# Designing a minibinder against a bacterial CdiI immunity protein domain-containing protein

The target was a CdiI immunity protein domain-containing protein from bacteria.

Target sequence: MSKDTILSKIDSVLLYFHNNSEPMAKTIYDKYFKLKSCIENDNLKYNLINGSVRAYLDAFNDWDNPILGTMGELEKNVALMIESNS

Starting binder sequence: PSLEERLKKLKEKFQEIFNEVKKIFKEKEINDEELLDALASLLQQYYVKYKSYVEKGADVDELIKIMKEIVKEKLQ

Co-folded model of the target and the binder:
């Protein structure tokens, strides 16, 4: 997955959780926001969004949310990006 | 049973499996957060796939049996 595609998918997650007042939703938003900054500044050292799907499922009873597919895909591809940078 | 009832059963069973995995990690004091994250993502991915299979006529109980075997293997 290209860097531009990863950034685009991060934006989709940010849009989904934007202005959501639930504590876990804010936590997810903040992690994805920081991740975007780290990628844009070539300062990606740690997979900040690892565990996003688990955090969502722990907090919300909503297995059918399409954003979960995007989040899971990003967790995997950010890990791969970090490996390729090492 | 109707498609709606079968899909509801599938979701309920996946929630039960997720809850059991979390209970096992807590009771056995397993500190492997990466494994728990991976299992949650795995369950969600299989849920989406199995939902599609049930819509095409697959049996929920057989799918859940398979899912439990996969989870058991990952926990070893």
């Amino acid at each position: 997955m290209s860097k531009d595609t990863i950034l685009s998918k991060i934006d989709s997650v940010l849009l989904y959780f934007h202005n959501n007042s639930e504590p876990m939703a804010k936590t997810i938003y903040d992690k994805y926001f920081k991740l975007k900054s780290c990628i844009e500044n070539d300062n990606l050292k740690y997979n900040l969004i690892n565990g996003s799907v688990r955090a969502y499922l722990d907090a919300f009873n909503d297995w059918d949310n399409p954003i979960l597919g995007t989040m899971g895909e990003l967790e995997k591809n950010v890990a791969l990006m970090i490996e390729s940078n090492s | 049973p109707s498609l709606e009832e079968r899909l509801k059963k599938l979701k309920e069973k996946f929630q039960e499996i997720f809850n059991e995995v979390k209970k096992i990690f807590k009771e056995k004091e397993i500190n492997d957060e990466e494994l728990l994250d991976a299992l949650a993502s795995l369950l969600q991915q299989y849920y989406v796939k199995y939902k599609s299979y049930v819509e095409k006529g697959a049996d929920v109980d057989e799918l859940i049996k398979i899912m439990k075997e996969i989870v058991k293997e990952k926990l070893q």

All structures and binding changes described here are a computational model's predictions, not experimental observations.

## The binder's two helices against the target

The first variant combined F18W and N31K, and predicted binding was improved. On the binder's first helix, Phe18 had rested against the target's Arg54, Leu57, Asp58 and Trp63. Trp18 gave up Leu57, stayed against Arg54 and Trp63, and hydrogen-bonded to Asp58, which a phenyl ring cannot do. Loop residue 31 had no lasting target contact in either form, so the tryptophan was the likelier contributor, though it was not tested alone. Both mutations were carried forward.

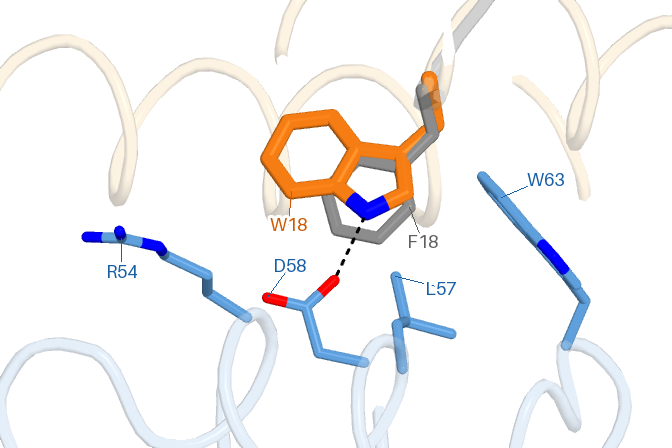
F18W beside the target's Arg54, Leu57, Asp58 and Trp63, with the old side chain in gray, the new one in orange and target residues in blue. These views use one predicted model apiece and draw its polar contacts as dashes; the text goes by what most predictions agree on, which may be fewer bonds.

With S41I, on the second helix, the binder was predicted to bind more tightly. Ser41 had only grazed the target's Val53 and Gly72, whereas Ile41 settled against both and reached Glu75. Filling this space with a larger, nonpolar side chain probably outweighed the loss of the binder's Asp37 hydrogen bond to target Asn50 and its Gln44 contact with target Val53. Ile41 joined the running best.

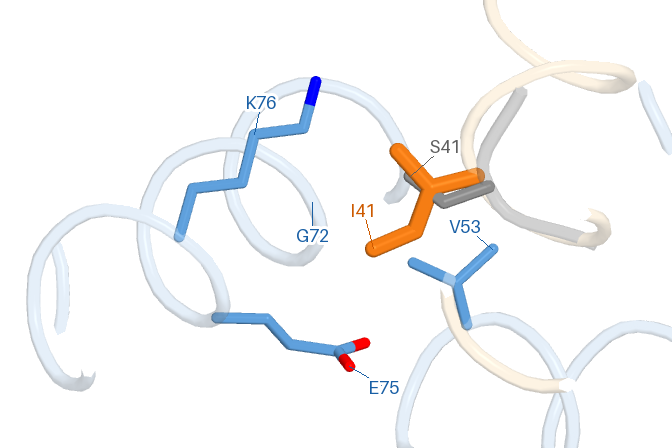
S41I with the target's Val53, Gly72, Glu75 and Lys76.

Next came K23Q, D37N, Q44H and Q45E together, and the modelled interface improved. Glu45 turned a hydrogen bond with the target's Lys76 into a salt bridge, while Asn37 did the reverse at target Arg54. His44 kept glutamine's hydrogen bond to the backbone of target Trp63 and its contact with Leu68, but no longer packed against Trp63. Residue 23 stayed clear of the target. Elsewhere, binder Glu34 gained a hydrogen bond to target Asn50, and binder Gln15 traded its hydrogen bond to Trp63 for packing against Asn61 and Trp63. The new charge pair was a plausible benefit, but no mutation could be credited individually. All four were kept.

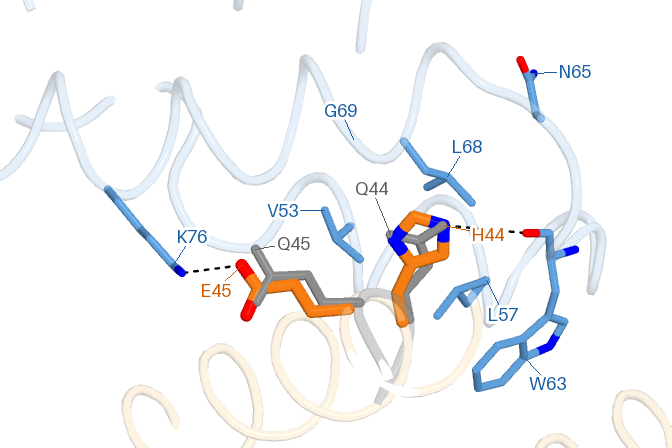
Q44H and Q45E among the target's Val53, Leu57, Trp63, Asn65, Leu68, Gly69 and Lys76.

A variant carrying E33W, L36I, E45P and Y47W was predicted to bind much more weakly. Trp33 lay against the target's Arg54 without glutamate's salt bridge, and Pro45 abandoned target Lys76. Ile36 and Trp47 preserved their predecessors' contacts, although binder Lys11 lost its hold on target Trp63 and Asp64. The missing charge pairs, along with a proline that could disrupt the second helix, were reasonable suspects. The running best stood.

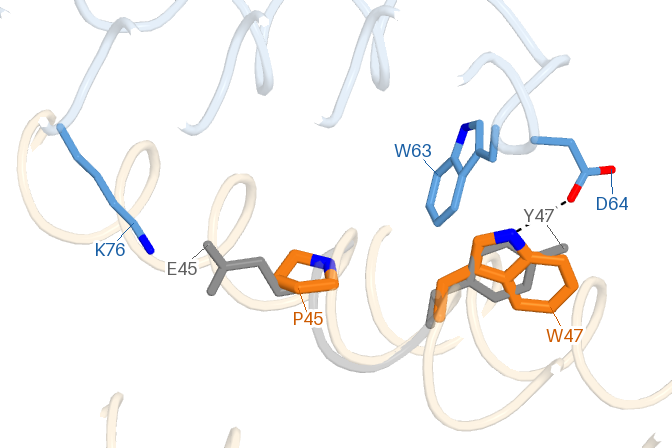
Y47W and E45P with the target's Trp63, Asp64 and Lys76.

## Around the target's Arg54, Asp58 and Trp63

F14Y left predicted binding essentially unchanged. Either ring, on the binder's first helix, leaned against the target's Trp63, and the added hydroxyl found no target partner. Phe14 was retained.

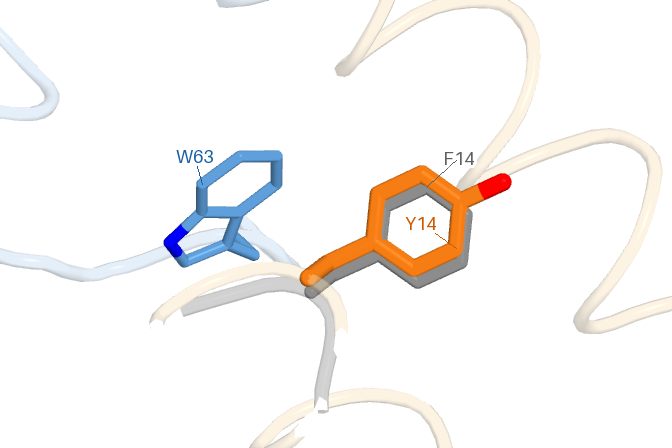
F14Y next to the target's Trp63.

The reversion N37D was also predicted to bind about as well as the running best. Asp37 stayed against the target's Gly51 and restored the salt bridge to Arg54, while binder Glu34 lost its hydrogen bond to target Asn50. Either short polar side chain seemed adequate, suggesting that D37N had contributed little to the earlier gain. Asn37 stayed.

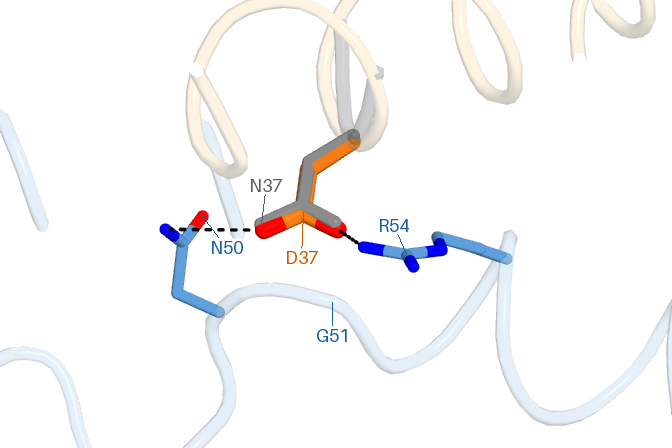
N37D with the target's Asn50, Gly51 and Arg54.

K22V was expected to reduce affinity. Lys22, on the first helix, had formed a salt bridge with the target's Asp58, which the short, uncharged valine scarcely reached. A new contact between binder Ala40 and target Val53 did not compensate. This lone mutation suggested that the charge pair mattered, and Lys22 was kept.

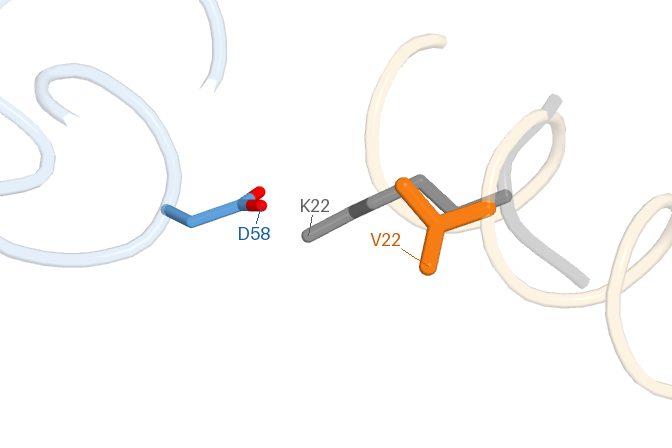
K22V opposite the target's Asp58.

When L43V and Y47T were made together on the second helix, predicted binding hardly changed. Val43 still met the target's Trp63 and also touched Leu57. Thr47 remained against target Trp63 and Asp64 but lacked tyrosine's hydrogen bond to Asp64, and binder Lys11 shifted from those residues to target Asn61. Smaller side chains thus seemed acceptable while Trp63 stayed covered, but the pair was not adopted.

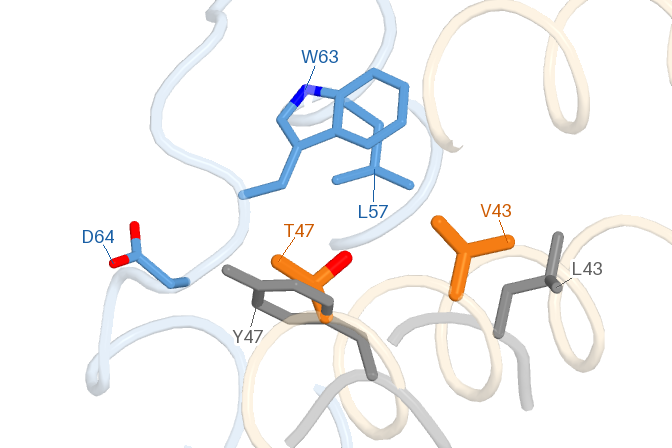
Y47T and L43V near the target's Leu57, Trp63 and Asp64.

## The target's Asn50–Arg54 stretch and Asp64

Pairing E34K with N37D gave a variant predicted to bind no better or worse. Lys34 lost glutamate's hydrogen bond to the target's Asn50 and found no stable replacement, while Asp37 again paired with target Arg54. Since N37D alone had been neutral, binder position 34 appeared to tolerate even a charge reversal. Neither mutation was kept.

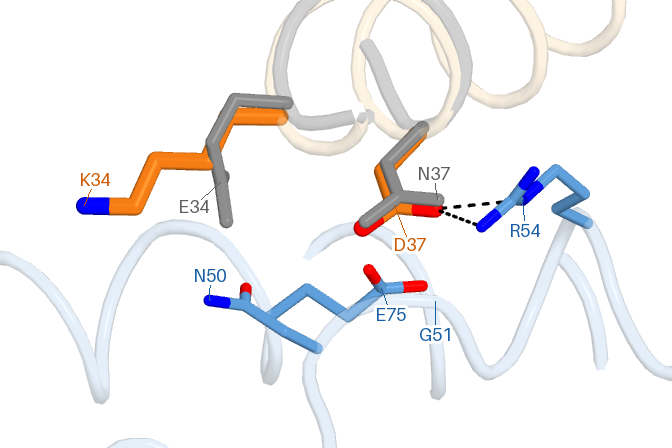
N37D and E34K with the target's Asn50, Gly51, Arg54 and Glu75.

For N37L with L43V, predicted binding was sharply reduced. Leu37 fitted against the target's Asn50, Gly51 and Arg54, but could not hydrogen-bond to the arginine. Val43 kept its contact with target Trp63, although binder Lys11 and Phe14 lost theirs. Because L43V had been tolerated alongside Y47T, suspicion fell mainly on placing a nonpolar leucine beside the arginine's charged group. The variant was discarded.

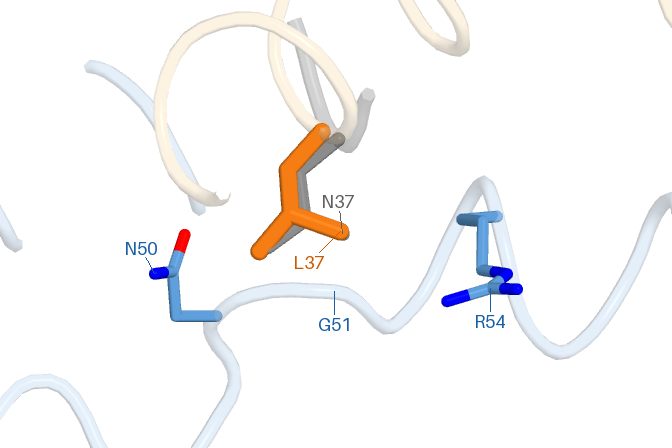
N37L against the target's Asn50, Gly51 and Arg54.

The combination of K11R, N37L, L43N and E45R made the modelled interface deteriorate severely. Leu37 again lacked the hydrogen bond to the target's Arg54. Arg11 left target Trp63 and Asp64 and only brushed Asn61, polar Asn43 made little contact with Trp63, and Arg45 put a positive charge near target Lys76 where there had been a salt bridge. Any of these could have contributed, and none was carried forward.

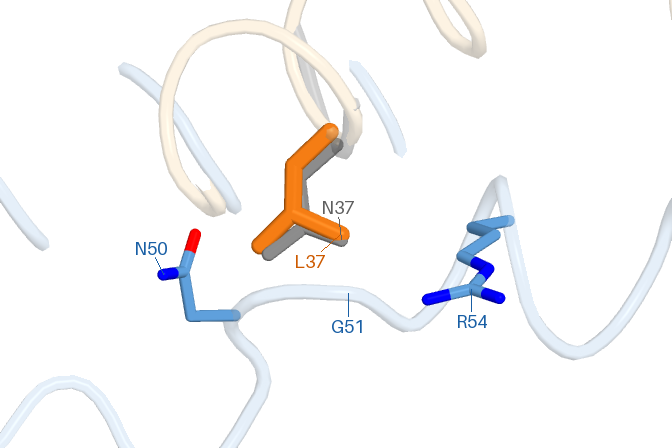
N37L, one of this variant's mutations, with the target's Asn50, Gly51 and Arg54.

After K51R, on the second helix, predicted binding was about the same. Arginine reproduced lysine's salt bridge with the target's Asp64, so either positive side chain seemed to serve. The running best kept Lys51.

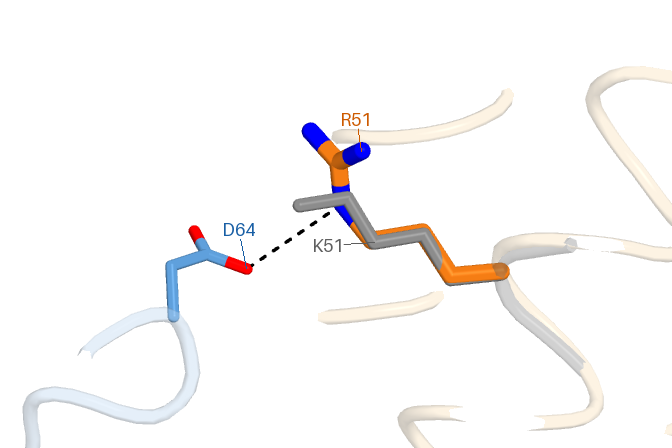
K51R facing the target's Asp64.

E33W together with N37Q was predicted to bind far worse. Trp33 forfeited the salt bridge to the target's Arg54 and made only glancing contact with it. The longer Gln37 lay along target Asn50, Gly51 and Arg54, but directed its hydrogen bond to Asn50 instead of the arginine. Neither position now offered Arg54 a polar partner, a likely cause of the decline, although the two effects could not be separated. Glu33 and Asn37 remained.

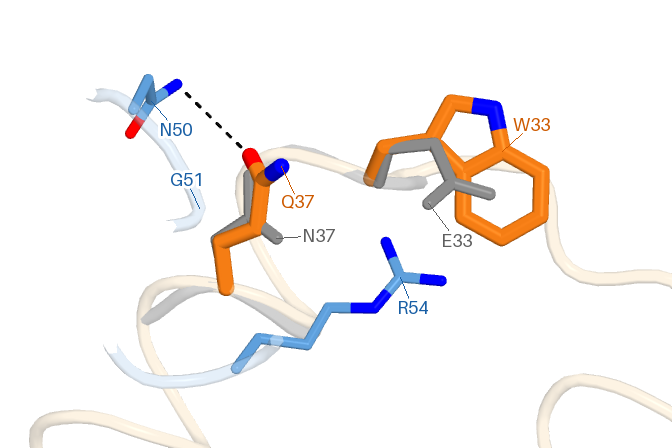
N37Q and E33W around the target's Asn50, Gly51 and Arg54.

## Side chains facing the target's Trp63, Asn50–Arg54 and Leu68–Lys76

F14I had no clear effect on predicted binding. Ile14 still touched the target's Trp63, so an aromatic ring appeared unnecessary here. Binder Lys11 lost its packing with Trp63, Gln15 its contact with target Asn61, and His44 its hydrogen bond to the Trp63 backbone, all without evident cost. The mutation was not adopted.

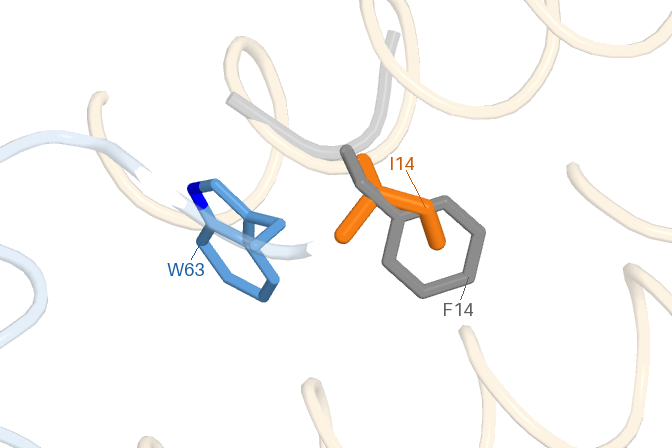
F14I beside the target's Trp63.

With F14W and I41L, the modelled interface neither improved nor deteriorated appreciably. Trp14 maintained the contact with the target's Trp63, and Leu41 still covered target Val53 and Gly72 while reaching Lys76 instead of Glu75. The backbone hydrogen bond from binder His44 disappeared again. Both positions seemed to accept alternative hydrophobic shapes, and the running best stayed in place.

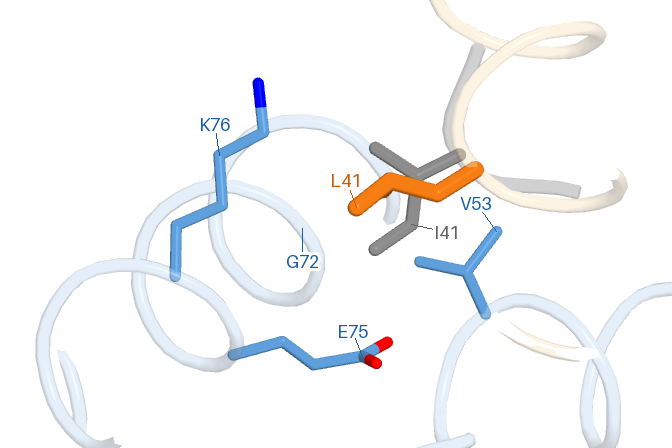
I41L with the target's Val53, Gly72, Glu75 and Lys76.

On its own, L36I left predicted binding much as it was. Both isomers rested against the target's Arg54 from the second helix, so this mutation was unlikely to explain the decline of the earlier variant that contained it. Leu36 was retained.

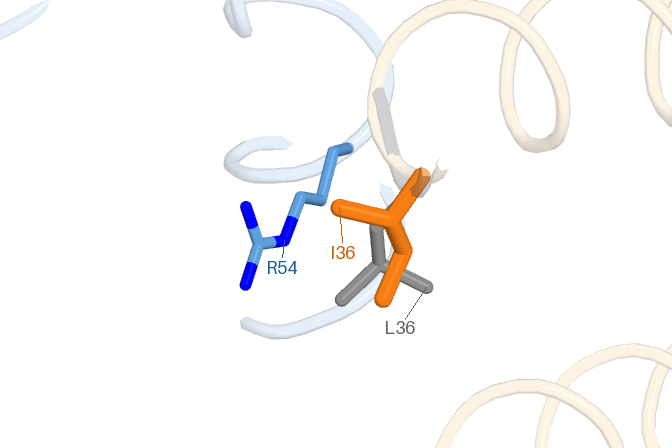
L36I alongside the target's Arg54.

E34D was expected to leave affinity unchanged. The shorter aspartate still hydrogen-bonded to the target's Asn50, consistent with a permissive binder position. Glu34 stayed.

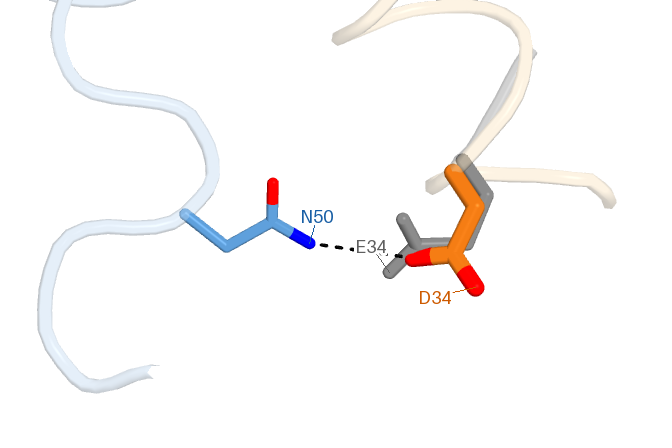
E34D with the target's Asn50.

A variant with I41Y and H44W was predicted to bind more weakly. Tyr41 touched the target's Val53, Gly72 and Lys76, much as leucine had. Trp44 kept the backbone hydrogen bond and the Leu68 contact, and added packing against target Trp63 and Gly69, while binder Glu34 lost its bond to target Asn50. These contacts did not explain the result, though two bulky rings a helical turn apart may have crowded the interface. Both mutations were dropped.

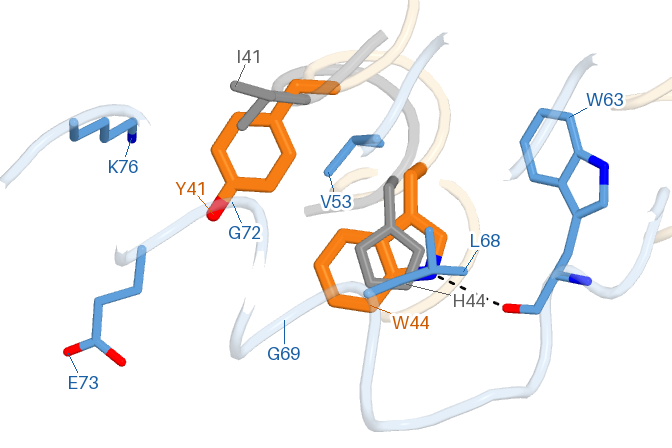
H44W and I41Y among the target's Val53, Trp63, Leu68, Gly69, Gly72, Glu73 and Lys76.

## The whole interface

The best design overall was the third variant, carrying F18W, K23Q, N31K, D37N, S41I, Q44H and Q45E. It was predicted to bind far better than the starting binder, with a confidently modelled interface.

Final binder sequence: PSLEERLKKLKEKFQEIWNEVKQIFKEKEIKDEELLNALAILLHEYYVKYKSYVEKGADVDELIKIMKEIVKEKLQ

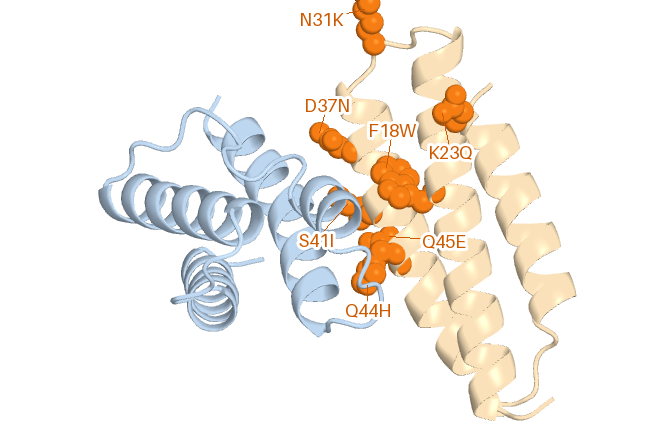
The final complex, with the target in pale blue, the binder in pale orange and side chains that differ from the start as orange spheres.

The predictions favored a binder that surrounded the target's Trp63 and Arg54. Binder Trp18 touched both while hydrogen-bonding to target Asp58. Binder positions 14, 43 and 47 helped cover Trp63 and allowed some variety: Phe, Tyr, Ile or Trp at 14, and Val43 with Thr47. Arg54 appeared to want polar partners, namely binder Glu33 and a short Asn or Asp at 37, with Leu or Ile at 36 alongside. The target's Val53 and Gly72 suited a medium-sized aliphatic side chain, Ile or Leu, at binder position 41, next to His44 against target Leu68.

The favored design also matched charges: binder Lys22 with target Asp58, Glu45 with target Lys76, and Lys or Arg at 51 with target Asp64. Of these, the Lys22 pair had the most direct support.

The predictions argued against valine at binder position 22 and against large aromatics at 41 and 44 together. Trp33, Leu or Gln at 37, Asn43, Arg11, and Pro or Arg at 45 were also best avoided, though each appeared only in combination with other mutations, leaving its own cost uncertain.